# Fitting a minibinder to a Streptococcus suis VOC family protein

A methionine sits in a helical stretch of the target, with more methionines close by, making a flexible, greasy patch beside a sheet. The target is a VOC family protein from Streptococcus suis, possibly just one domain of it, and the binder is a 93-residue miniprotein.

Target: MRLTTGIMFNGQTEAAFSLYKEVFQTEFVSPIVRMKAMMPELDGTPEGERVLYVAINIGDHQLKGNDSPDVPKDLRQHPQAYSLFVEVDSEAEGQRIFNALSEKGQVVYPLEVQPWGDYYGHLVDQFGIKWDIKIN

Starting binder: SDFFVSSRDGKYFAVPNDEKKRRALVFGFDTEEDMRAFVRDPDSVTDLDKELAVVEVGGKKKYAYRFEEDGNVFFAFLDTEAAREDFIRVRNQ

Backbone model:
Amino acid sequence: MRLTTGIMFNGQTEAAFSLYKEVFQTEFVSPIVRMKAMMPELDGTPEGERVLYVAINIGDHQLKGNDSPDVPKDLRQHPQAYSLFVEVDSEAEGQRIFNALSEKGQVVYPLEVQPWGDYYGHLVDQFGIKWDIKIN
Amino acid sequence: SDFFVSSRDGKYFAVPNDEKKRRALVFGFDTEEDMRAFVRDPDSVTDLDKELAVVEVGGKKKYAYRFEEDGNVFFAFLDTEAAREDFIRVRNQ
Repeated sequence: MRLTTGIMFNGQTEAAFSLYKEVFQTEFVSPIVRMKAMMPELDGTPEGERVLYVAINIGDHQLKGNDSPDVPKDLRQHPQAYSLFVEVDSEAEGQRIFNALSEKGQVVYPLEVQPWGDYYGHLVDQFGIKWDIKIN
Repeated sequence: SDFFVSSRDGKYFAVPNDEKKRRALVFGFDTEEDMRAFVRDPDSVTDLDKELAVVEVGGKKKYAYRFEEDGNVFFAFLDTEAAREDFIRVRNQ
């Protein structure tokens, strides 16, 4: 049994996953699958460029994404009850990841040693995705 | 199961979950029933190595078209030969 994570955006999947690929220094598992490939009448339109399927590996976890009309266009106006928790072994890498994800977003808890002893921060990125970063 | 599944505008898609592949395999269907029948028993659908094939999905005849685009492999399952020819014609324009 294996758990993976699927994220749906309403048009922002490519921008979000391009950011995550660069921030986590990883690669797309396969080339981005676009709607126009399976709906060729959409070729040359913005809808045709929307993401049907994308995936990246963050460590041994796979993060998947797609564009869906069934989610709000602006996830920042619709807070989620969950976050993506990332444990990083390097202070320099943890700080870099936290700062890159929080750019044009919101720092909720700054990345620092917290009262309970963890080196931890919590942020919402520019696409409305919540992240927890812990430096081990 | 071993598939990522989704739908858009009355089309249904299945993508095998395979961490070792560098290419996505994308299967497209006109109905949810057909997509679910395929995902339940994908090995029962044969002749998918051919560009054009007549296959059975869930006991129903489908006109399959295999093609490559942007480094990925796609399989469109259409209900009629005419629908498959229309798909190919639009894609090639």

All structures and binding effects here are computed, not measured, and may be mistaken. Each step changes binder residues in the running best.

## Step 1: Arg8→Ile, Asn17→Tyr, Phe74→Trp, Ala76→Met

Q: What do these changes do to predicted binding?

A: They leave it about the same, so the start stands. In the first strand, Ile8 gives up arginine's hydrogen bonds to target Asn66 and the Asp67 backbone, lying against Met35 and Pro69. Tyr17 trades a hydrogen bond with target Lys64 for packing against Arg2 and Gln62. Trp74 and Met76 add contact with target Leu52 and Met38, respectively. Gains and losses may cancel.

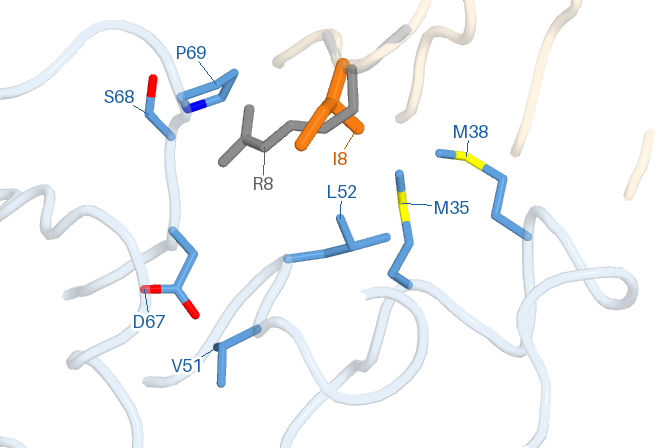
Arg8→Ile near target Met35, Asp67 and Pro69, with the old side chain gray, the new one orange and target residues blue. These views use one predicted model apiece and draw its polar contacts as dashes; the discussion ignores those that don't recur across predictions.

## Step 2: Asn72→Ile

Q: Does Asn72→Ile strengthen the modelled hold on the target?

A: No, predicted binding gets far weaker. Binder Asn72, in the sixth strand, hydrogen-bonds to the backbone of target Pro31. Isoleucine touches Pro31 and Val33 but cannot make that bond, which probably matters more than the added greasy contact.

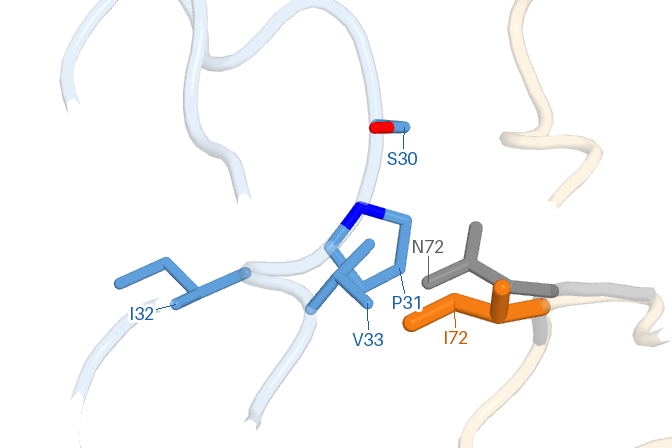
Asn72→Ile beside target Pro31 and Val33.

## Step 3: Arg8→Ile, Phe13→Trp, Glu69→Val, Phe74→Trp

Q: Is this variant worth pursuing for binding?

A: No, it is predicted to bind far worse. Binder Phe13, in the second strand, meets target Met35, Met38 and Leu52; tryptophan keeps only Leu52. Ile8 again sheds arginine's hydrogen bonds, and the binder's second helix loses some contact with target Pro40. Crowding is plausible, but no single change can be blamed.

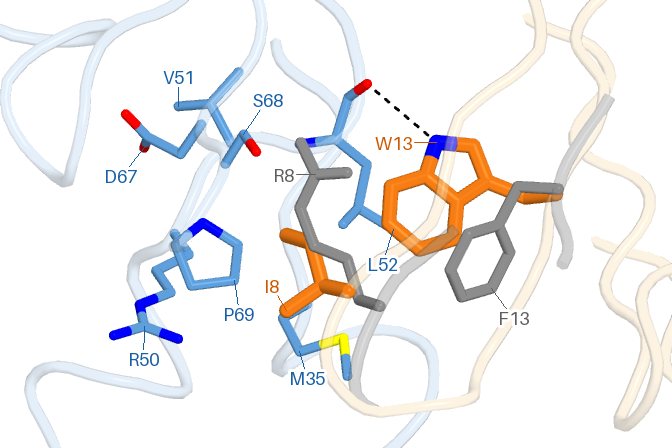
Arg8→Ile and Phe13→Trp near target Met35, Arg50 and Leu52.

## Step 4: Arg8→Tyr

Q: Is Arg8→Tyr expected to bind worse than the running best?

A: No, the prediction is better, and it becomes the running best. Arginine's hydrogen bonds go, but tyrosine lies against target Met35, Met39, Arg50 and Pro69 and hydrogen-bonds to Arg50. A flat ring seems to suit these largely nonpolar surfaces better than a flexible, charged chain.

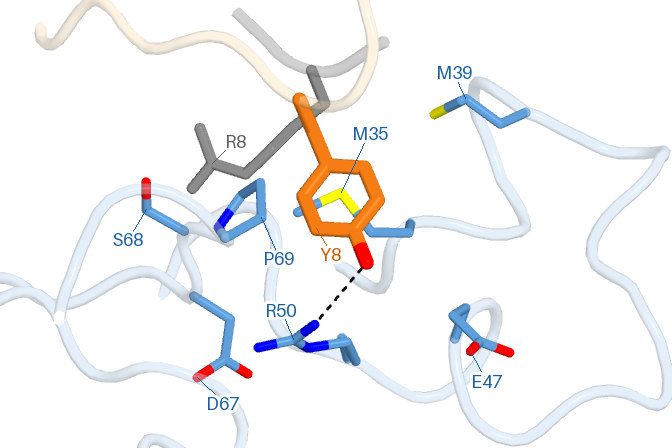
Arg8→Tyr among target Met35, Met39, Arg50 and Pro69.

## Step 5: Phe13→Ala, Ala24→Ile, Asp70→Glu, Ala76→Met

Q: Frankly, is this set bad news for binding?

A: Yes, predicted binding suffers badly. Binder Phe13 now rests on target Met38, Met39 and Leu52, whereas alanine reaches only Met38, and neighbouring contacts fall away too. Ile24 gains target Ser30 and Tyr53, and Met76 gains Met38. The missing ring is a likely cause, though it is not isolated.

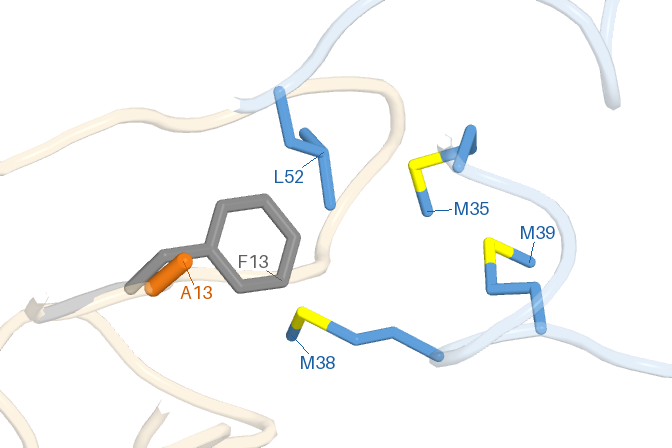
Phe13→Ala facing target Met38, Met39 and Leu52.

## Step 6: Tyr8→Phe

Q: Does Tyr8→Phe undermine what the running best does well?

A: No, it keeps pace in the prediction, and Tyr8 stays. Phenylalanine loses the hydrogen bond to target Arg50 but preserves the packing and adds Leu42 and Glu47. The ring appears to matter more than the hydroxyl.

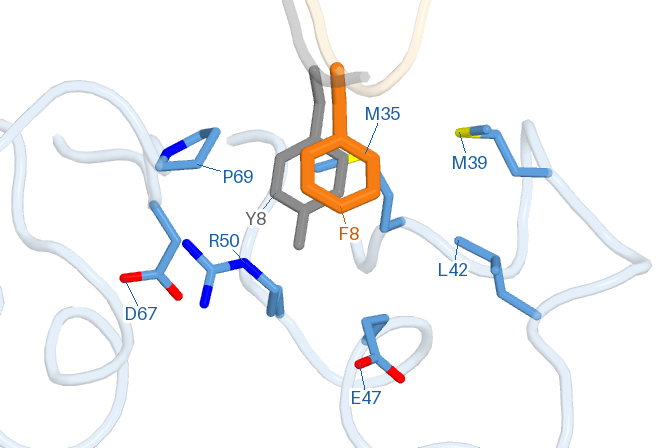
Tyr8→Phe near target Met39, Leu42 and Arg50.

## Step 7: Tyr8→His, Phe13→Trp, Ala24→Val, Arg91→Leu

Q: How do these changes affect modelled binding?

A: They impair it greatly. His8 hydrogen-bonds to target Glu47 but leaves Arg50 and Pro69. Trp13 and Leu91 keep their predecessors' partners, and Val24 gains target Ser30 and Tyr53. Tryptophan at 13 has now appeared in two heavy losses, which is suggestive but not proof.

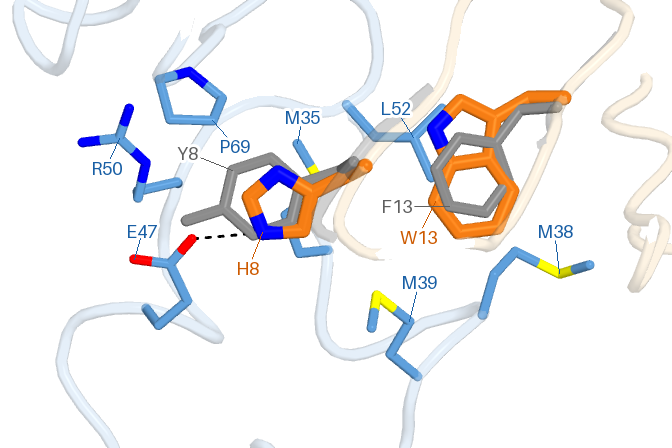
Tyr8→His and Phe13→Trp near target Met39, Glu47 and Leu52.

## Step 8: Tyr8→Lys

Q: Does Tyr8→Lys tighten the binder's grip?

A: No, the predicted grip weakens. Lysine forms a salt bridge with target Glu47 and still touches Met35 and Met39, but loses Arg50 and Pro69. A charge pair apparently cannot replace the ring's broad contact.

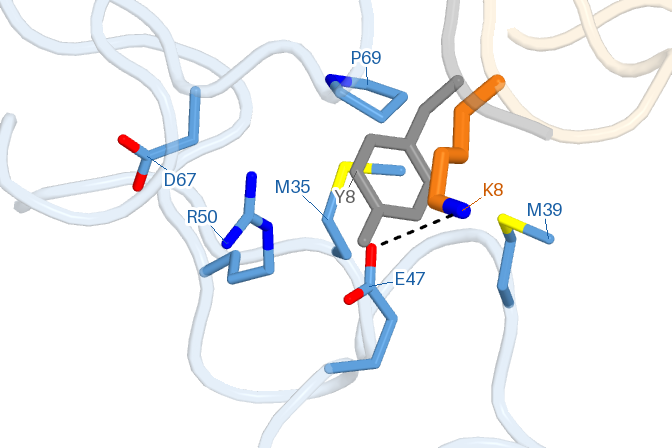
Tyr8→Lys near target Glu47 and Arg50.

## Step 9: Phe4→His

Q: Is Phe4→His worth taking further?

A: Not for binding, which is predicted to stay level. In the first strand, histidine keeps phenylalanine's contacts with target Tyr53 and Lys64, and hydrogen-bonds to Asn66 instead of merely leaning on it. This partly polar surface seems to accept either ring. Phe4 stays.

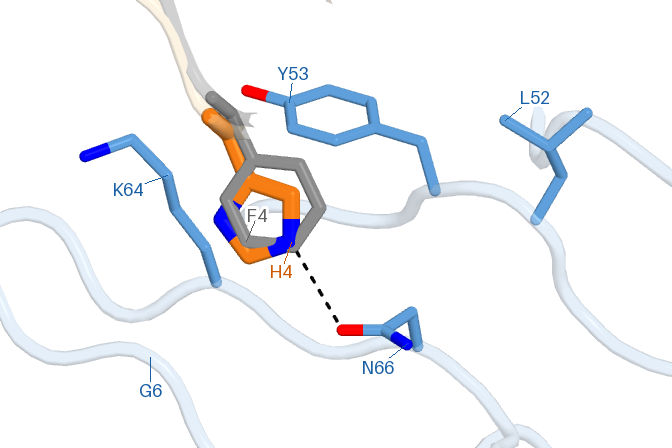
Phe4→His against target Tyr53, Lys64 and Asn66.

## Step 10: Phe13→Leu

Q: Is Phe13→Leu a poorer binder than the running best?

A: Yes, far poorer in the prediction. Leucine keeps target Met38 and Leu52 but misses Met39. Binder Tyr8 also loses Met39, and binder Val26 loses Leu52. Being hydrophobic is not enough here: phenylalanine's shape probably supports the surrounding packing.

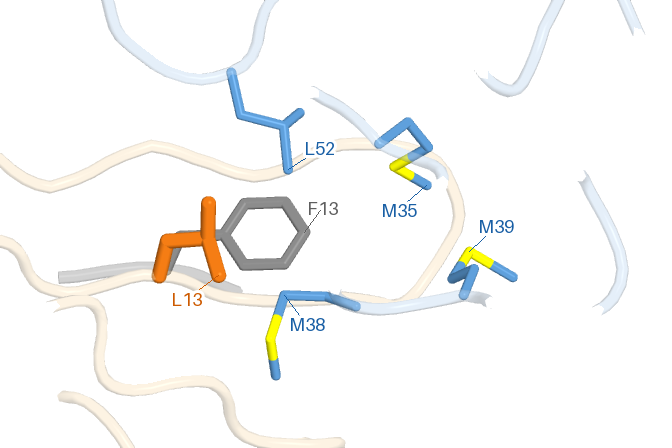
Phe13→Leu among target Met38, Met39 and Leu52.

## Step 11: Asp9→Gly, Pro16→Glu, Asn17→Asp, Glu69→Val

Q: Do these changes spell trouble for binding?

A: No, predicted binding rises, and all four join the running best. Binder Asn17 only grazed target Lys64, while Asp17 packs against Tyr53 and hydrogen-bonds to it. Binder Tyr8 gains a hydrogen bond to target Glu47, though binder Glu19 loses its salt bridge with Arg2. Gly9, Glu16 and Val69 make little or no contact. Removing Asp9 may ease repulsion from target Glu47, but the credit cannot be divided.

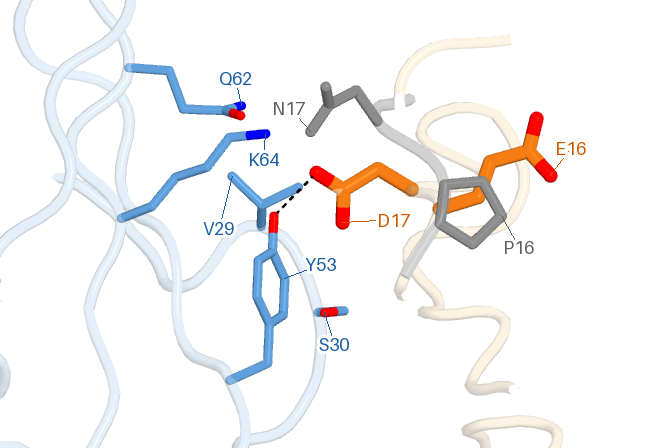
Asn17→Asp and Pro16→Glu near target Tyr53 and Lys64, with the old binder laid onto the new pose.

## Step 12: Gly9→Val, Glu19→Leu, Gly28→Tyr, Asp70→Leu

Q: Does this set undercut the running best?

A: Yes, modelled binding falls. Leu19, in a loop, loses glutamate's hydrogen bond to target Gln62. Tyr28 presses against target Met38, while Val9 and Leu70 contribute almost no contact. Binder Tyr8 loses packing with target Arg50, and Phe13 with Met39, so added bulk may disturb the fit.

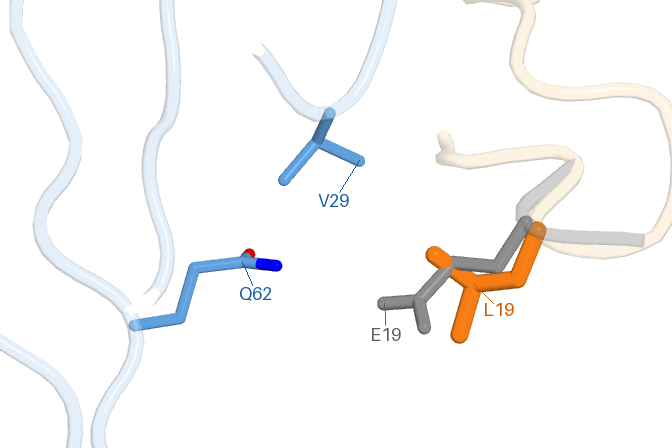
Glu19→Leu near target Val29 and Gln62.

## Step 13: Tyr8→Phe

Q: What does Tyr8→Phe do in the current background?

A: It leaves predicted binding about where it was, so Tyr8 remains. Hydrogen bonds to both target Glu47 and Arg50 disappear, yet the ring keeps its neighbours and adds Leu42. Again, packing seems the main contribution.

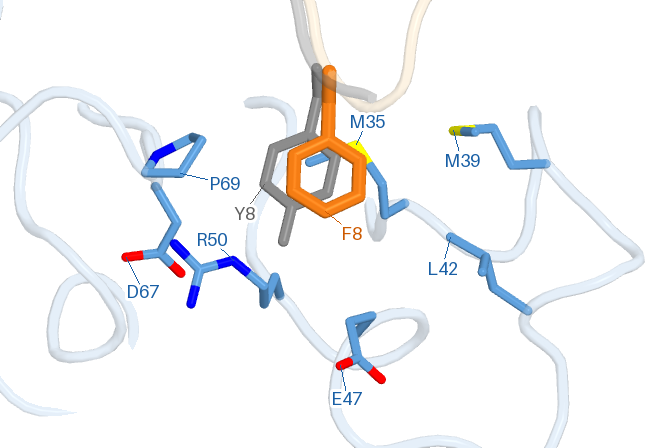
Tyr8→Phe near target Leu42, Glu47 and Arg50.

## Step 14: Phe87→Tyr

Q: Does Phe87→Tyr strengthen the hold?

A: No, computed binding stays roughly level, and Phe87 is kept. From the second helix, tyrosine still covers target Pro40, but exchanges packing on Met38 for a hydrogen bond to its backbone. The trade looks even.

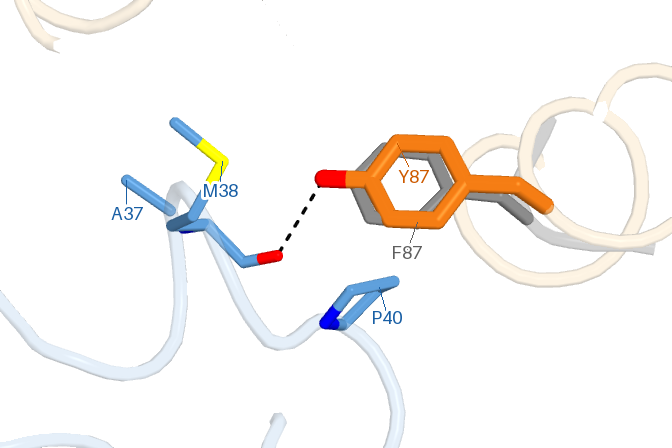
Phe87→Tyr beside target Met38 and Pro40.

## Step 15: Phe4→Ala, Tyr8→Met, Asp17→Gln, Gly28→Gln

Q: Does this variant merit pursuing?

A: No, it is expected to bind worse. Ala4 loses target Lys64 and Asn66. Met8 reaches target Leu52 and Asp67 but abandons Met39, Glu47 and Pro69. Gln17 keeps the bond to target Tyr53, and Gln28 touches Met38. Losing both rings plausibly explains the decline, though neither change is tested alone.

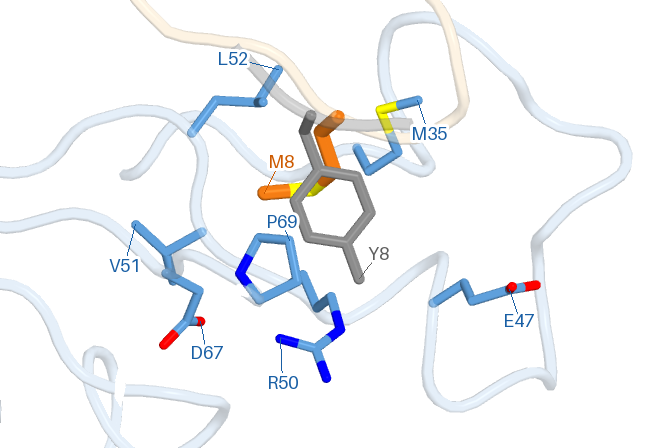
Tyr8→Met near target Met35, Arg50 and Leu52.

## Step 16: Glu19→Leu

Q: Is Glu19→Leu alone worse than the running best?

A: No, they are predicted to be comparable, and Glu19 stays. Leucine drops the hydrogen bond to target Gln62 and only brushes Val29. That bond seems dispensable, so the loss in step 12 probably involved the other changes.

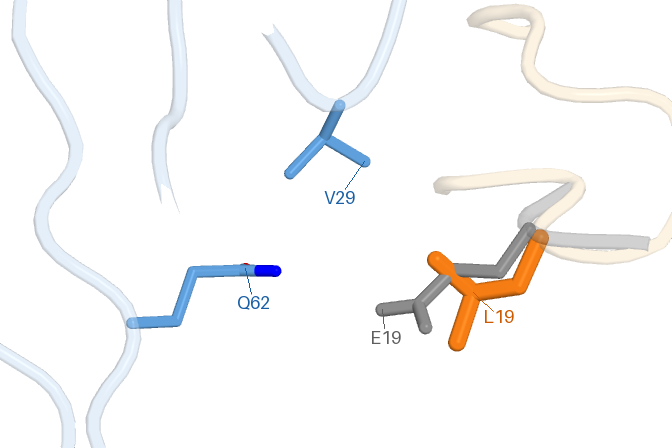
Glu19→Leu beside target Val29 and Gln62.

## The resulting design

The overall best comes from step 11, carrying Arg8→Tyr, Asp9→Gly, Pro16→Glu, Asn17→Asp and Glu69→Val. It is predicted to bind far better than the start, with a confidently modelled interface.

Final binder: SDFFVSSYGGKYFAVEDDEKKRRALVFGFDTEEDMRAFVRDPDSVTDLDKELAVVEVGGKKKYAYRFEVDGNVFFAFLDTEAAREDFIRVRNQ

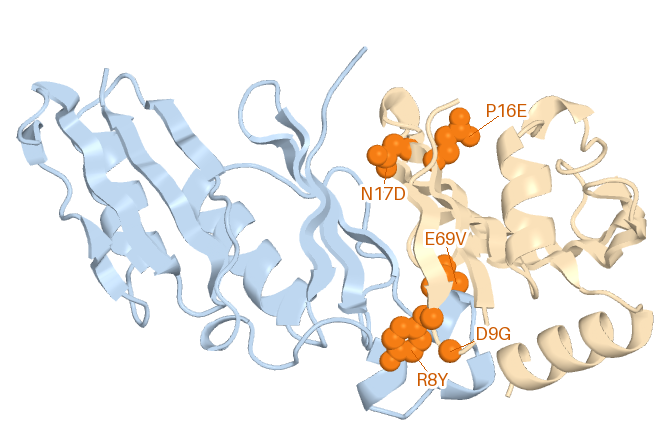
The final complex, with the target pale blue, the binder pale orange and side chains that differ from the start as orange spheres.

## What this target wants

The predictions favor aromatic rings against the target's methionine patch: tyrosine or phenylalanine at binder position 8, and phenylalanine at 13, facing target Met38, Met39 and Leu52. Binder Val26, Phe74 and Phe87 complete the cover around target Met38, and tyrosine serves equally at 87.

Among polar contacts, they favor Asn72, bonded to the target's Pro31 backbone. Asp17 against target Tyr53 belongs to an improved combination, though its own share is unknown. Position 4 accepts phenylalanine or histidine, and 19 accepts glutamate or leucine.

The changes to avoid are lysine at 8, leucine at 13 and isoleucine at 72. Alanine or tryptophan at 13 and larger residues at 28 are also suspect, but appear only alongside other changes.